# Mutating a minibinder against prefoldin subunit alpha

The target is prefoldin subunit alpha from a Candidatus Pacearchaeota archaeon.

Target sequence: MDEKEQELLFKLSAYEQQINHLGEQAQAVEKGVNELSSLTESLNDLVKSEGKEIFAPLGRGIFIKSKVLSEDLLVDVGGKNLVKKNIPQTQEMIKEQIEKLEEIKNEIDLAIDKTSKEVEKVISNAKEETN

Starting binder sequence: SNSDEDSEIIQVKQLKTKLLIIRGLLIFRGDKEAVEKVEKALESPTPDNAERKYDEASEYLRKLVAQ

Co-folded model of the target and the binder:
Amino acid sequence: MDEKEQELLFKLSAYEQQINHLGEQAQAVEKGVNELSSLTESLNDLVKSEGKEIFAPLGRGIFIKSKVLSEDLLVDVGGKNLVKKNIPQTQEMIKEQIEKLEEIKNEIDLAIDKTSKEVEKVISNAKEETN
Amino acid sequence: SNSDEDSEIIQVKQLKTKLLIIRGLLIFRGDKEAVEKVEKALESPTPDNAERKYDEASEYLRKLVAQ
């Protein structure tokens, strides 16, 4: 296998790794959007919940029976910095996070388009050289 | 709903690119039958069809390398 064939196989292998990584990023972004969308909808269930009994999660599928004292939430806004927010404020924060994820999804879409065009060019150039 | 459609479009684009890559590898190995199968998948790149054809072509190529 000559040096030009080795270079082409290396390029195609690198593009395969690149496109697999972009696919993984897209899946992670979609999962994040779905989780945030579900959270926003679940917050609607807390409206007028003061005084109601709930099972609060402790983690790993363990729950403790609790009573809702307030609709005000403690929200981690990064680095374990807890901030008091009401339900609409928390939903607005989630909306902003979803918007940032949609921007990343657009960046991934453009990167896939660019990768596809580069792959087609590399294959096309190789076919012309063998004719 | 628009987000779901955008995600499906991205998935189809990613799978199409993977098919183009494996097509290139198969061309270099001179396997015309495998190339034709991949080219048929490229003509109708639904997510399910493209993923199945990519998996088939990738497994075939892996077996050729391993002998």

Nothing here was measured in a lab: every structure is computed, and every effect is judged from the predicted interface.

## D6A+G24E

What happens when the binder's Asp6 becomes alanine and its Gly24 becomes glutamate? The pair is predicted to be tolerated. Asp6 only grazed the target's Lys105, so it had little to lose. Glu24 rests against the target's Leu12 and Ile123 and forms a salt bridge with Lys127, but the binder's Leu25 leaves Leu12, perhaps offsetting the gain. The starting design remains the parent sequence, the best so far and the basis of the next mutant.

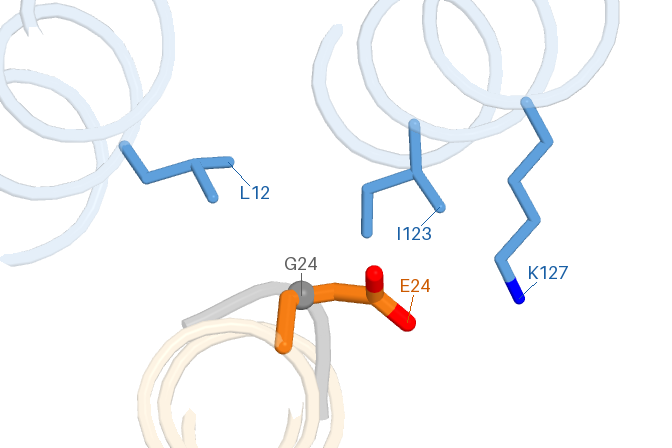
G24E beside the target's Leu12, Ile123 and Lys127, with the old side chain gray, the new one orange and target residues blue. In every panel, a dashed line is a polar contact in that particular model; the description keeps to bonds found in a majority of the models.

## Q14W+F28Y

How does the binder fare with tryptophan at 14 and tyrosine at 28, both in its first helix? Predicted affinity falls. Trp14 keeps the glutamine's contacts with the target's Ile19 and Gly23 and adds a backbone hydrogen bond. Tyr28, however, trades the target's Leu8 and Ala126 for Glu5 and Leu9, and the binder's Ser7 loses its hydrogen bond to Glu30. These shifts may outweigh the new bond.

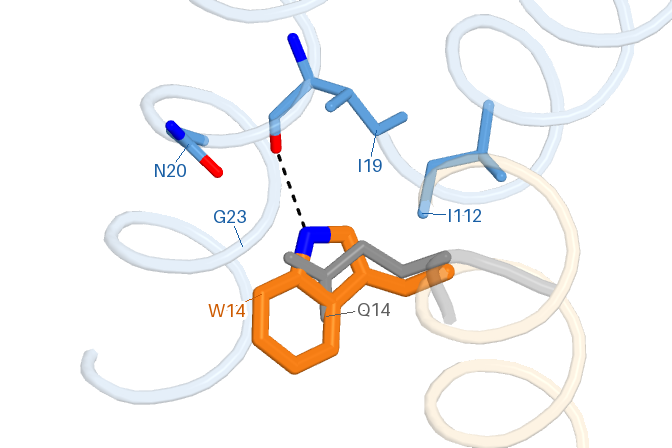
Q14W with the target's Ile19, Asn20, Gly23 and Ile112.

## K13M+T17I

What if Lys13 and Thr17 both turn hydrophobic? This is predicted to be severely damaging, and the mutant cannot be placed reliably on the target. Lys13 formed salt bridges with the target's Asp109 and Asp113, which uncharged methionine cannot do. Thr17 sat among the target's Ile19, Thr115 and Ser116, where isoleucine might be too bulky. Either mutation could be responsible.

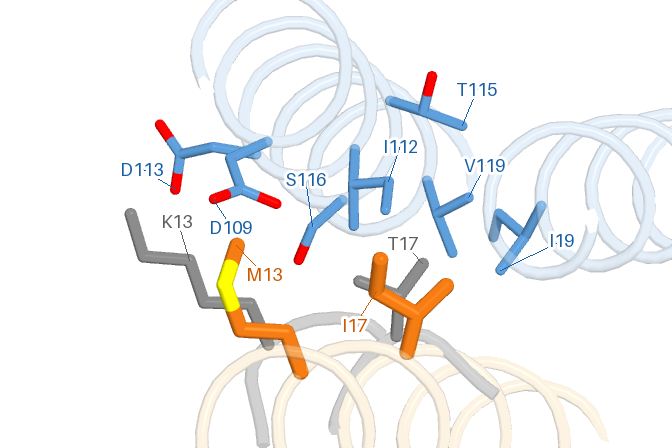
T17I and K13M near the target's Ile19, Asp109, Asp113, Thr115 and Ser116.

## I10L+K13F

And with leucine at 10 and phenylalanine at 13? Predicted affinity falls steeply, again without a trustworthy binding arrangement. Ile10 lay against the target's Lys105 and Asp109, and leucine changes its branching but not its size. Phenylalanine removes the positive charge facing two target aspartates, making it the likelier cause.

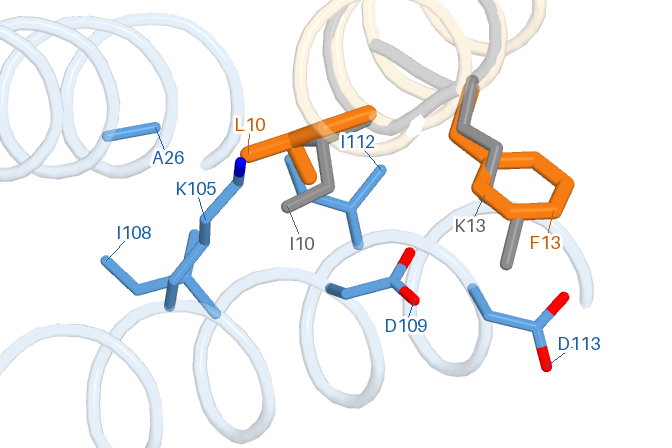
I10L and K13F near the target's Lys105, Asp109 and Asp113.

## I10M+L20V

What comes of methionine at 10 and valine at 20? The pair is expected to reduce affinity greatly, and the model settles on no dependable complex. Methionine is more flexible than the isoleucine it replaces beside the target's Lys105 and Asp109. Valine is shorter than Leu20, which touched the target's Glu120, and less suited to a helix. Shape may matter even when both positions stay hydrophobic.

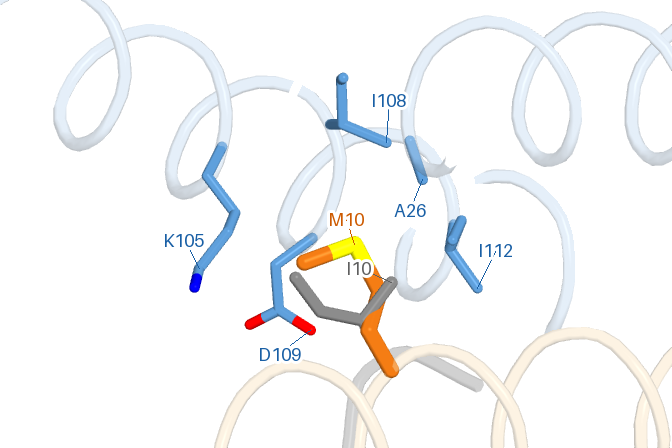
I10M among the target's Ala26, Lys105, Ile108, Asp109 and Ile112.

## L25Y+F28I

What do tyrosine at 25 and isoleucine at 28 do? Predicted affinity rises sharply. Leu25 rested only on the target's Leu12. Tyr25 covers Leu9 as well and hydrogen-bonds to Glu16 and the backbone of Ser13, while the binder's Tyr54 gives up its own bond to Glu16. Ile28 keeps the target's Leu8 and exchanges Ala126 for Glu5 and Leu9.

A ring tipped with a hydroxyl plausibly suits this leucine patch with its polar rim, though the two mutations share the credit. This mutant becomes the parent sequence.

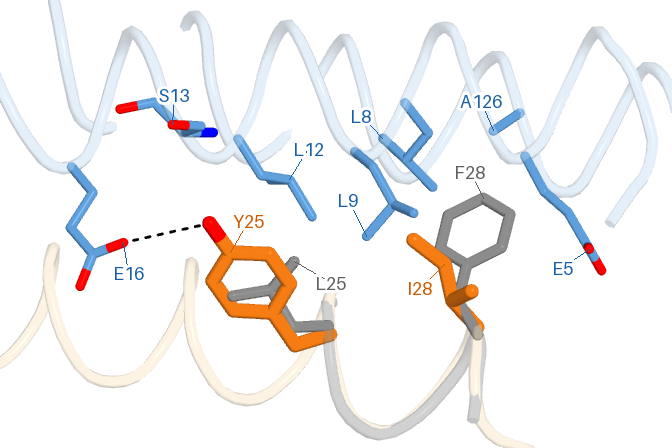
F28I and L25Y with the target's Glu5, Leu8, Leu9, Leu12, Ser13 and Glu16.

## S3N+L20Y

How do asparagine at 3 and tyrosine at 20 compare with the parent sequence? They are predicted to be damaging. Ser3 hydrogen-bonded to the target's Glu102 and Lys105, whereas Asn3 bonds to Asn34 and Lys105 and touches Val33. Tyr20 adds a hydrogen bond to the target's Glu120, but the binder's Ser7 loses its bonds to Glu30 and Lys105. Disturbing the serines' network may cost more than the new bonds return.

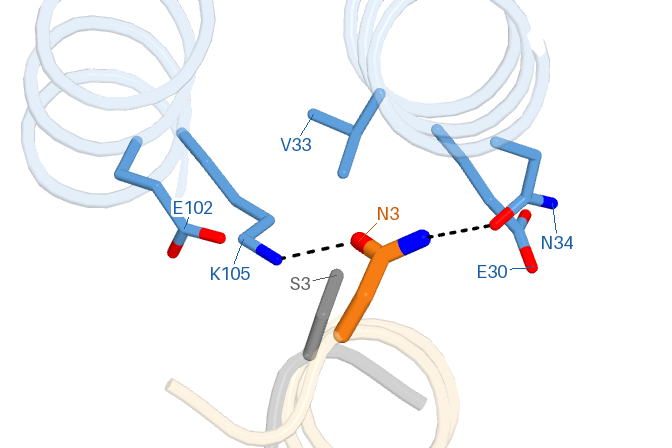
S3N with the target's Glu30, Val33, Asn34, Glu102 and Lys105.

## I10R+K18I

What follows when position 10 gains a charge and position 18 loses one? Predicted affinity falls a long way, and the binder's placement becomes uncertain. Arg10 could in principle pair with the target's Asp109, but it also brings positive charge toward Lys105. Isoleucine at 18 cannot reproduce the lysine's hydrogen bond to the target's Asn20. Both are possible explanations.

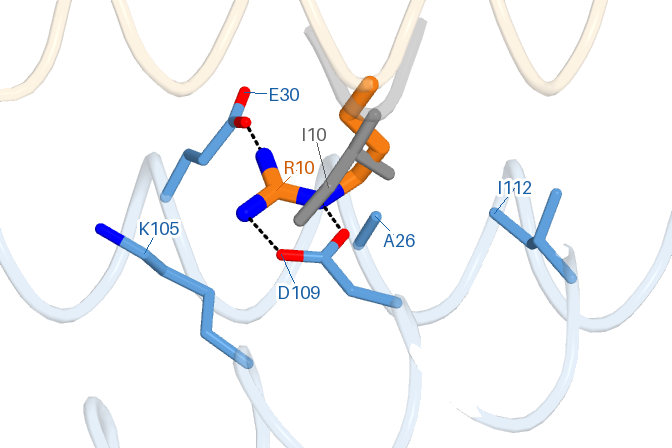
I10R near the target's Ala26, Glu30, Lys105, Asp109 and Ile112.

## Q14K+K18R

What about lysine at 14 and arginine at 18? The combination is expected to reduce affinity. Lys14 still touches the target's Ile19, but lacks the glutamine's hydrogen bond to that residue's backbone and its contact with Gly23. Arg18 keeps the bond to the target's Asn20 while leaving Ile19. Each mutation seems to preserve only part of the original residue's job.

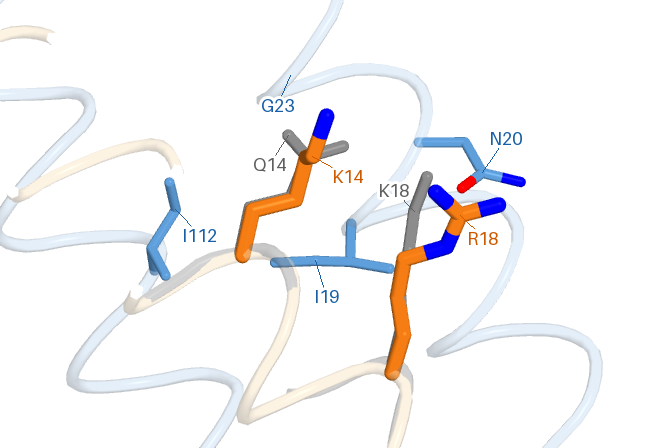
Q14K and K18R with the target's Ile19, Asn20, Gly23 and Ile112.

## K18F+I27E

How does the mutant with phenylalanine at 18 and glutamate at 27 behave? It is predicted to suffer a large loss of affinity. Phe18 spreads over the target's Glu16, Ile19 and Asn20 but cannot hydrogen-bond as lysine did. The binder's Gln14 also loses its hold on Ile19 and Gly23, so the ring may be unsettling its neighbor. Glu27, like the isoleucine before it, hardly reaches the target's Ile123 and Lys127.

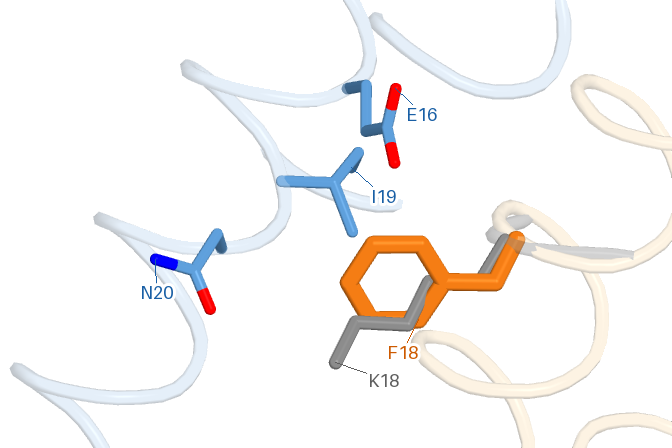
K18F with the target's Glu16, Ile19 and Asn20.

## S7F+K13Y

What is the effect of aromatic rings at 7 and 13? They are predicted to be highly damaging. Phe7 lies against the target's Val29, Glu30 and Lys105, sacrificing the serine's hydrogen bonds to the last two. Tyr13 only brushes the target, and the salt bridges to Asp109 and Asp113 are gone. Added surface appears to be a poor substitute for polar pairing on this charged stretch.

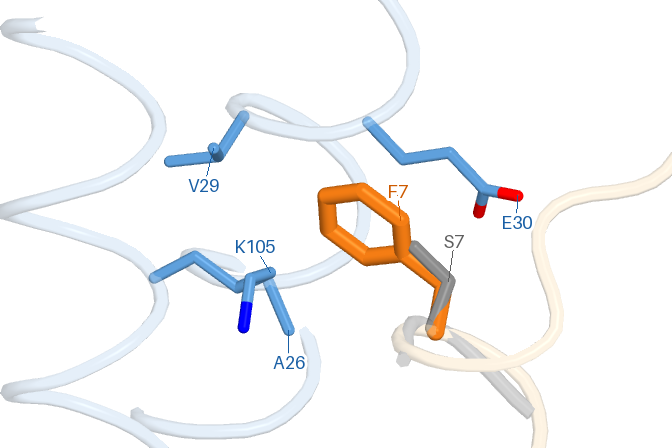
S7F with the target's Ala26, Val29, Glu30 and Lys105.

## L20Y+G24R

What if tyrosine at 20 is combined with arginine at 24? Predicted affinity falls drastically, and no credible bound arrangement emerges. Tyr20, replacing the leucine against the target's Glu120, came with a milder loss earlier, which casts suspicion on Arg24. Gly24 sat just off the target's Leu12 and Ile123. Glutamate was accommodated there and paired with Lys127, a residue that arginine might repel.

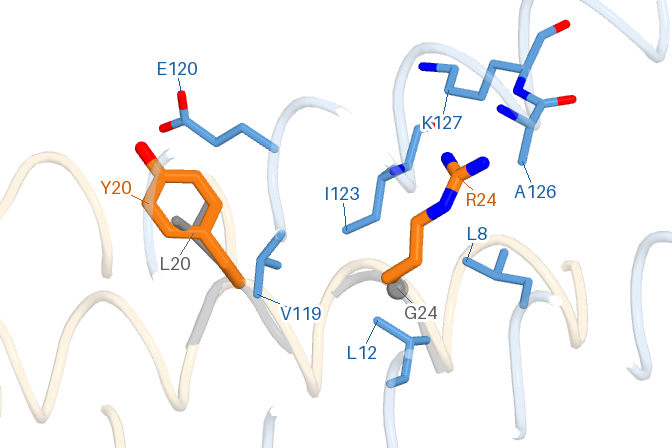
G24R and L20Y overlaid on the parent sequence's pose, near the target's Leu12, Glu120, Ile123 and Lys127.

## T17Q+Y25N

How do two amides, glutamine at 17 and asparagine at 25, perform? They are expected to reduce affinity substantially. Gln17 hydrogen-bonds to the target's Ser116 and reaches Ile112, but leaves Ile19 and Thr115. Asn25 retains only the target's Leu9, losing Leu12 and the tyrosine's bonds to Ser13 and Glu16. It is probably too short and polar to span that patch.

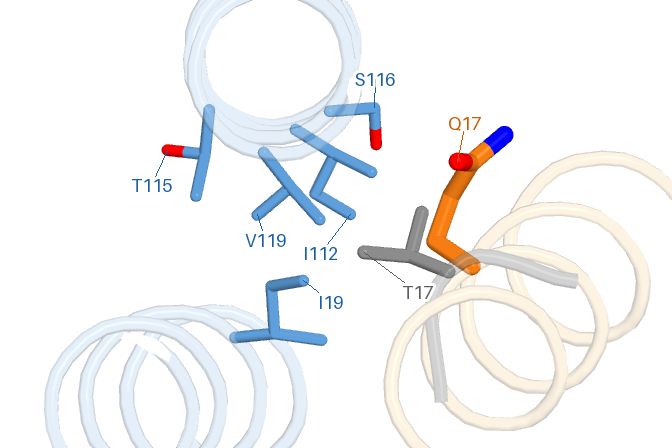
T17Q with the target's Ile19, Ile112, Thr115, Ser116 and Val119.

## I10L+Y25L

What happens with leucine at both 10 and 25? The predicted fall in affinity is large. Leu10 touches the target's Lys105 and Asp109 just as isoleucine did, although the binder's Ser7 loses its bond to Lys105. Leu25 retreats to the target's Leu12 alone, and the binder's Tyr54 resumes bonding to Glu16. This suggests that Tyr25 matters, but I10L also featured in an earlier large loss and may contribute.

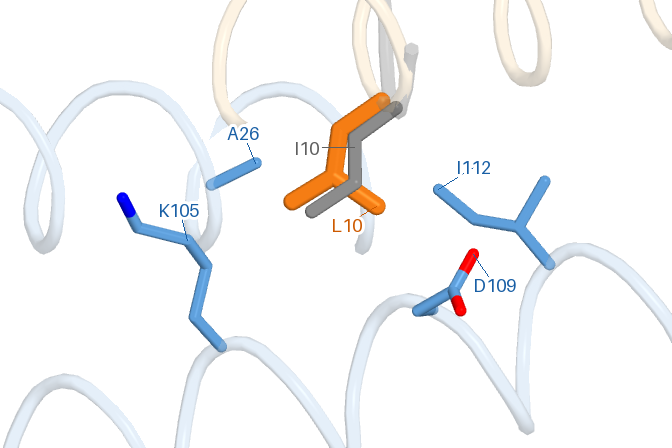
I10L with the target's Ala26, Lys105, Asp109 and Ile112.

## D4S+D6M

What results from replacing two aspartates near the binder's N-terminus? Both mutations together are predicted to be tolerated, with affinity about level. Asp4 and Asp6 sat near like charges, the target's Glu30 and Glu102 respectively. Ser4 makes no lasting contact, and Met6 settles on the target's Lys105 and Asp109. The contacts do not explain why this brings no gain, and the parent sequence stays unchanged.

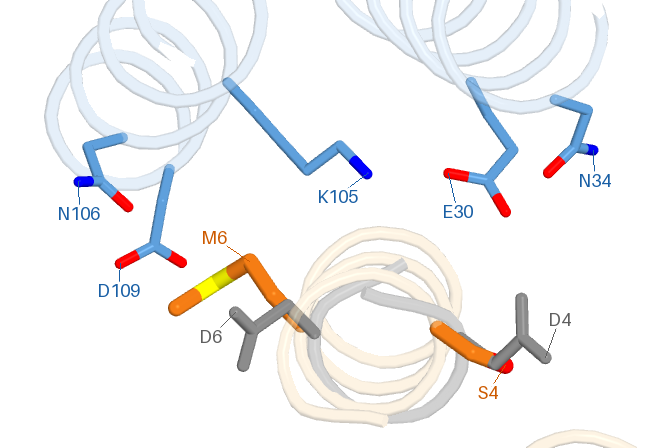
D6M and D4S near the target's Glu30, Asn34, Lys105, Asn106 and Asp109.

## D4A+R23V

And if Asp4 becomes alanine while Arg23 becomes valine? This is predicted to be advantageous. Asp4 was close to the target's Glu30 and Arg23 to its Lys127, so two like-charge pairings disappear. Neither new residue makes much contact, but Lys127 now meets the binder's Ile27 and forms a salt bridge with Glu39 on the binder's second helix. The binder's Thr17 loses Thr115, and its Lys18 loses the bond to Asn20.

Since removing Asp4 gave no gain in the previous mutant, relief around Lys127 is the likelier cause, though alanine may also favor the helix. Both mutations join the parent sequence.

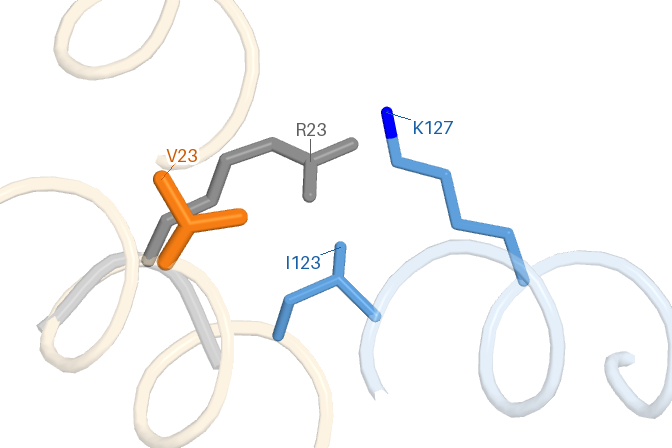
R23V with the target's Ile123 and Lys127.

## K13Y+T17N

How does this parent sequence respond to tyrosine at 13 and asparagine at 17? Its predicted affinity falls heavily. Asn17 keeps the threonine's contacts with the target's Ile19 and Ser116 and adds a hydrogen bond to the latter. Tyr13, though, forfeits the salt bridges to Asp109 and Asp113, and the binder's Ser3 loses its bonds to Glu102 and Lys105. Every replacement of Lys13 has accompanied a large loss, which points to its charge.

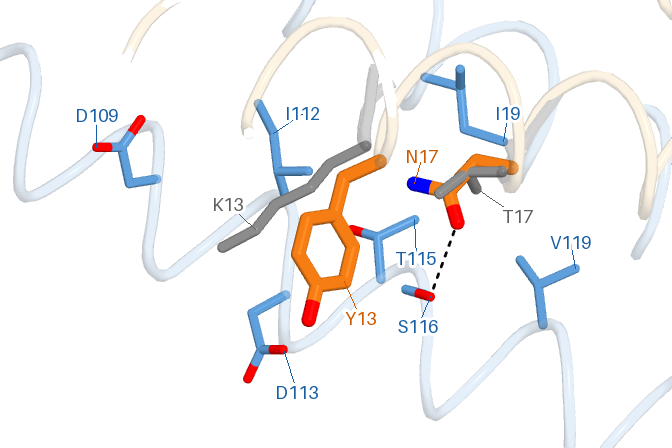
T17N and K13Y near the target's Ile19, Asp109, Ile112, Asp113 and Ser116.

## L20F+V35R

What do phenylalanine at 20 and arginine at 35, in the second helix, bring? They are expected to reduce affinity. Phe20 touches the target's Val119 and Glu120 as leucine did, but the binder's Ile21 leaves Leu12 and its Gln14 leaves Gly23, despite new hydrogen bonds from Thr17 and Lys18. The ring may be nudging the helix. Arg35 scarcely contacts the target's Lys127, yet returns positive charge to its vicinity.

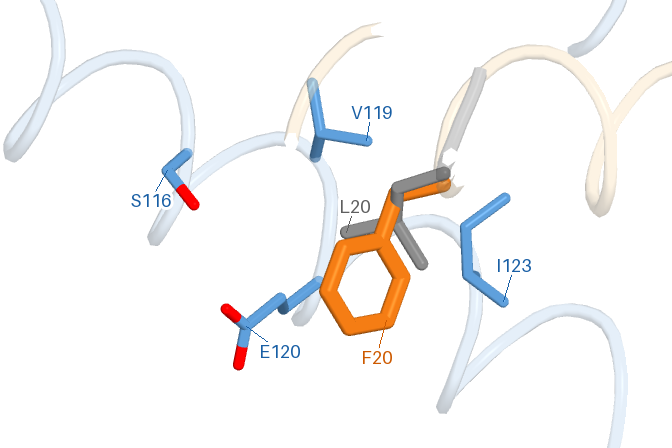
L20F with the target's Ser116, Val119, Glu120 and Ile123.

## What this target wants from a binder

The best design carries D4A+R23V+L25Y+F28I. Its interface is modelled with confidence, and its predicted affinity is far above that of the start.

Final binder sequence: SNSAEDSEIIQVKQLKTKLLIIVGYLIIRGDKEAVEKVEKALESPTPDNAERKYDEASEYLRKLVAQ

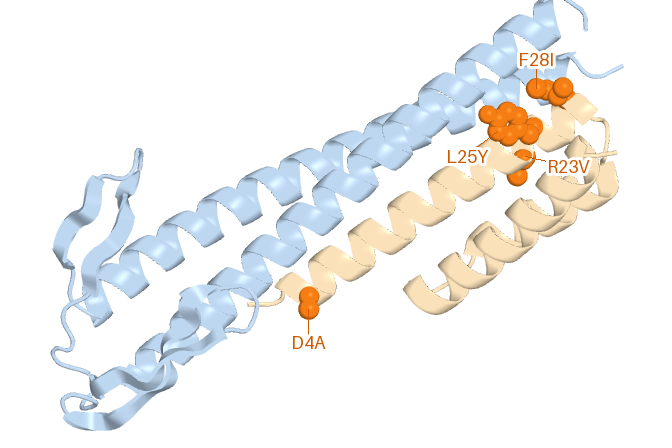
The final complex, with the target pale blue, the binder pale orange and the side chains that differ from the start as orange spheres.

The predictions favor a binder whose first helix matches the target's changing chemistry, although paired mutations make each position's role an inference. At the charged end, they favor small serines at binder positions 3 and 7 to bond with the target's Lys105, isoleucine at 10, and lysine at 13 to bridge Asp109 and Asp113. In the middle, the binder's Gln14, Thr17 and Lys18 surround the target's Ile19, while its Leu20 and Ile21 meet Val119. At the far end, tyrosine at 25 with isoleucine at 28 covers the target's Leu8, Leu9 and Leu12, and the hydroxyl reaches Glu16.

Binder positions 4 and 6 appear permissive. The predictions disfavor losing the charge at 13, shrinking Tyr25, placing rings at 7, 14, 18 or 20, and putting positive charge near the target's Lys127, where neutral or acidic neighbors fare better.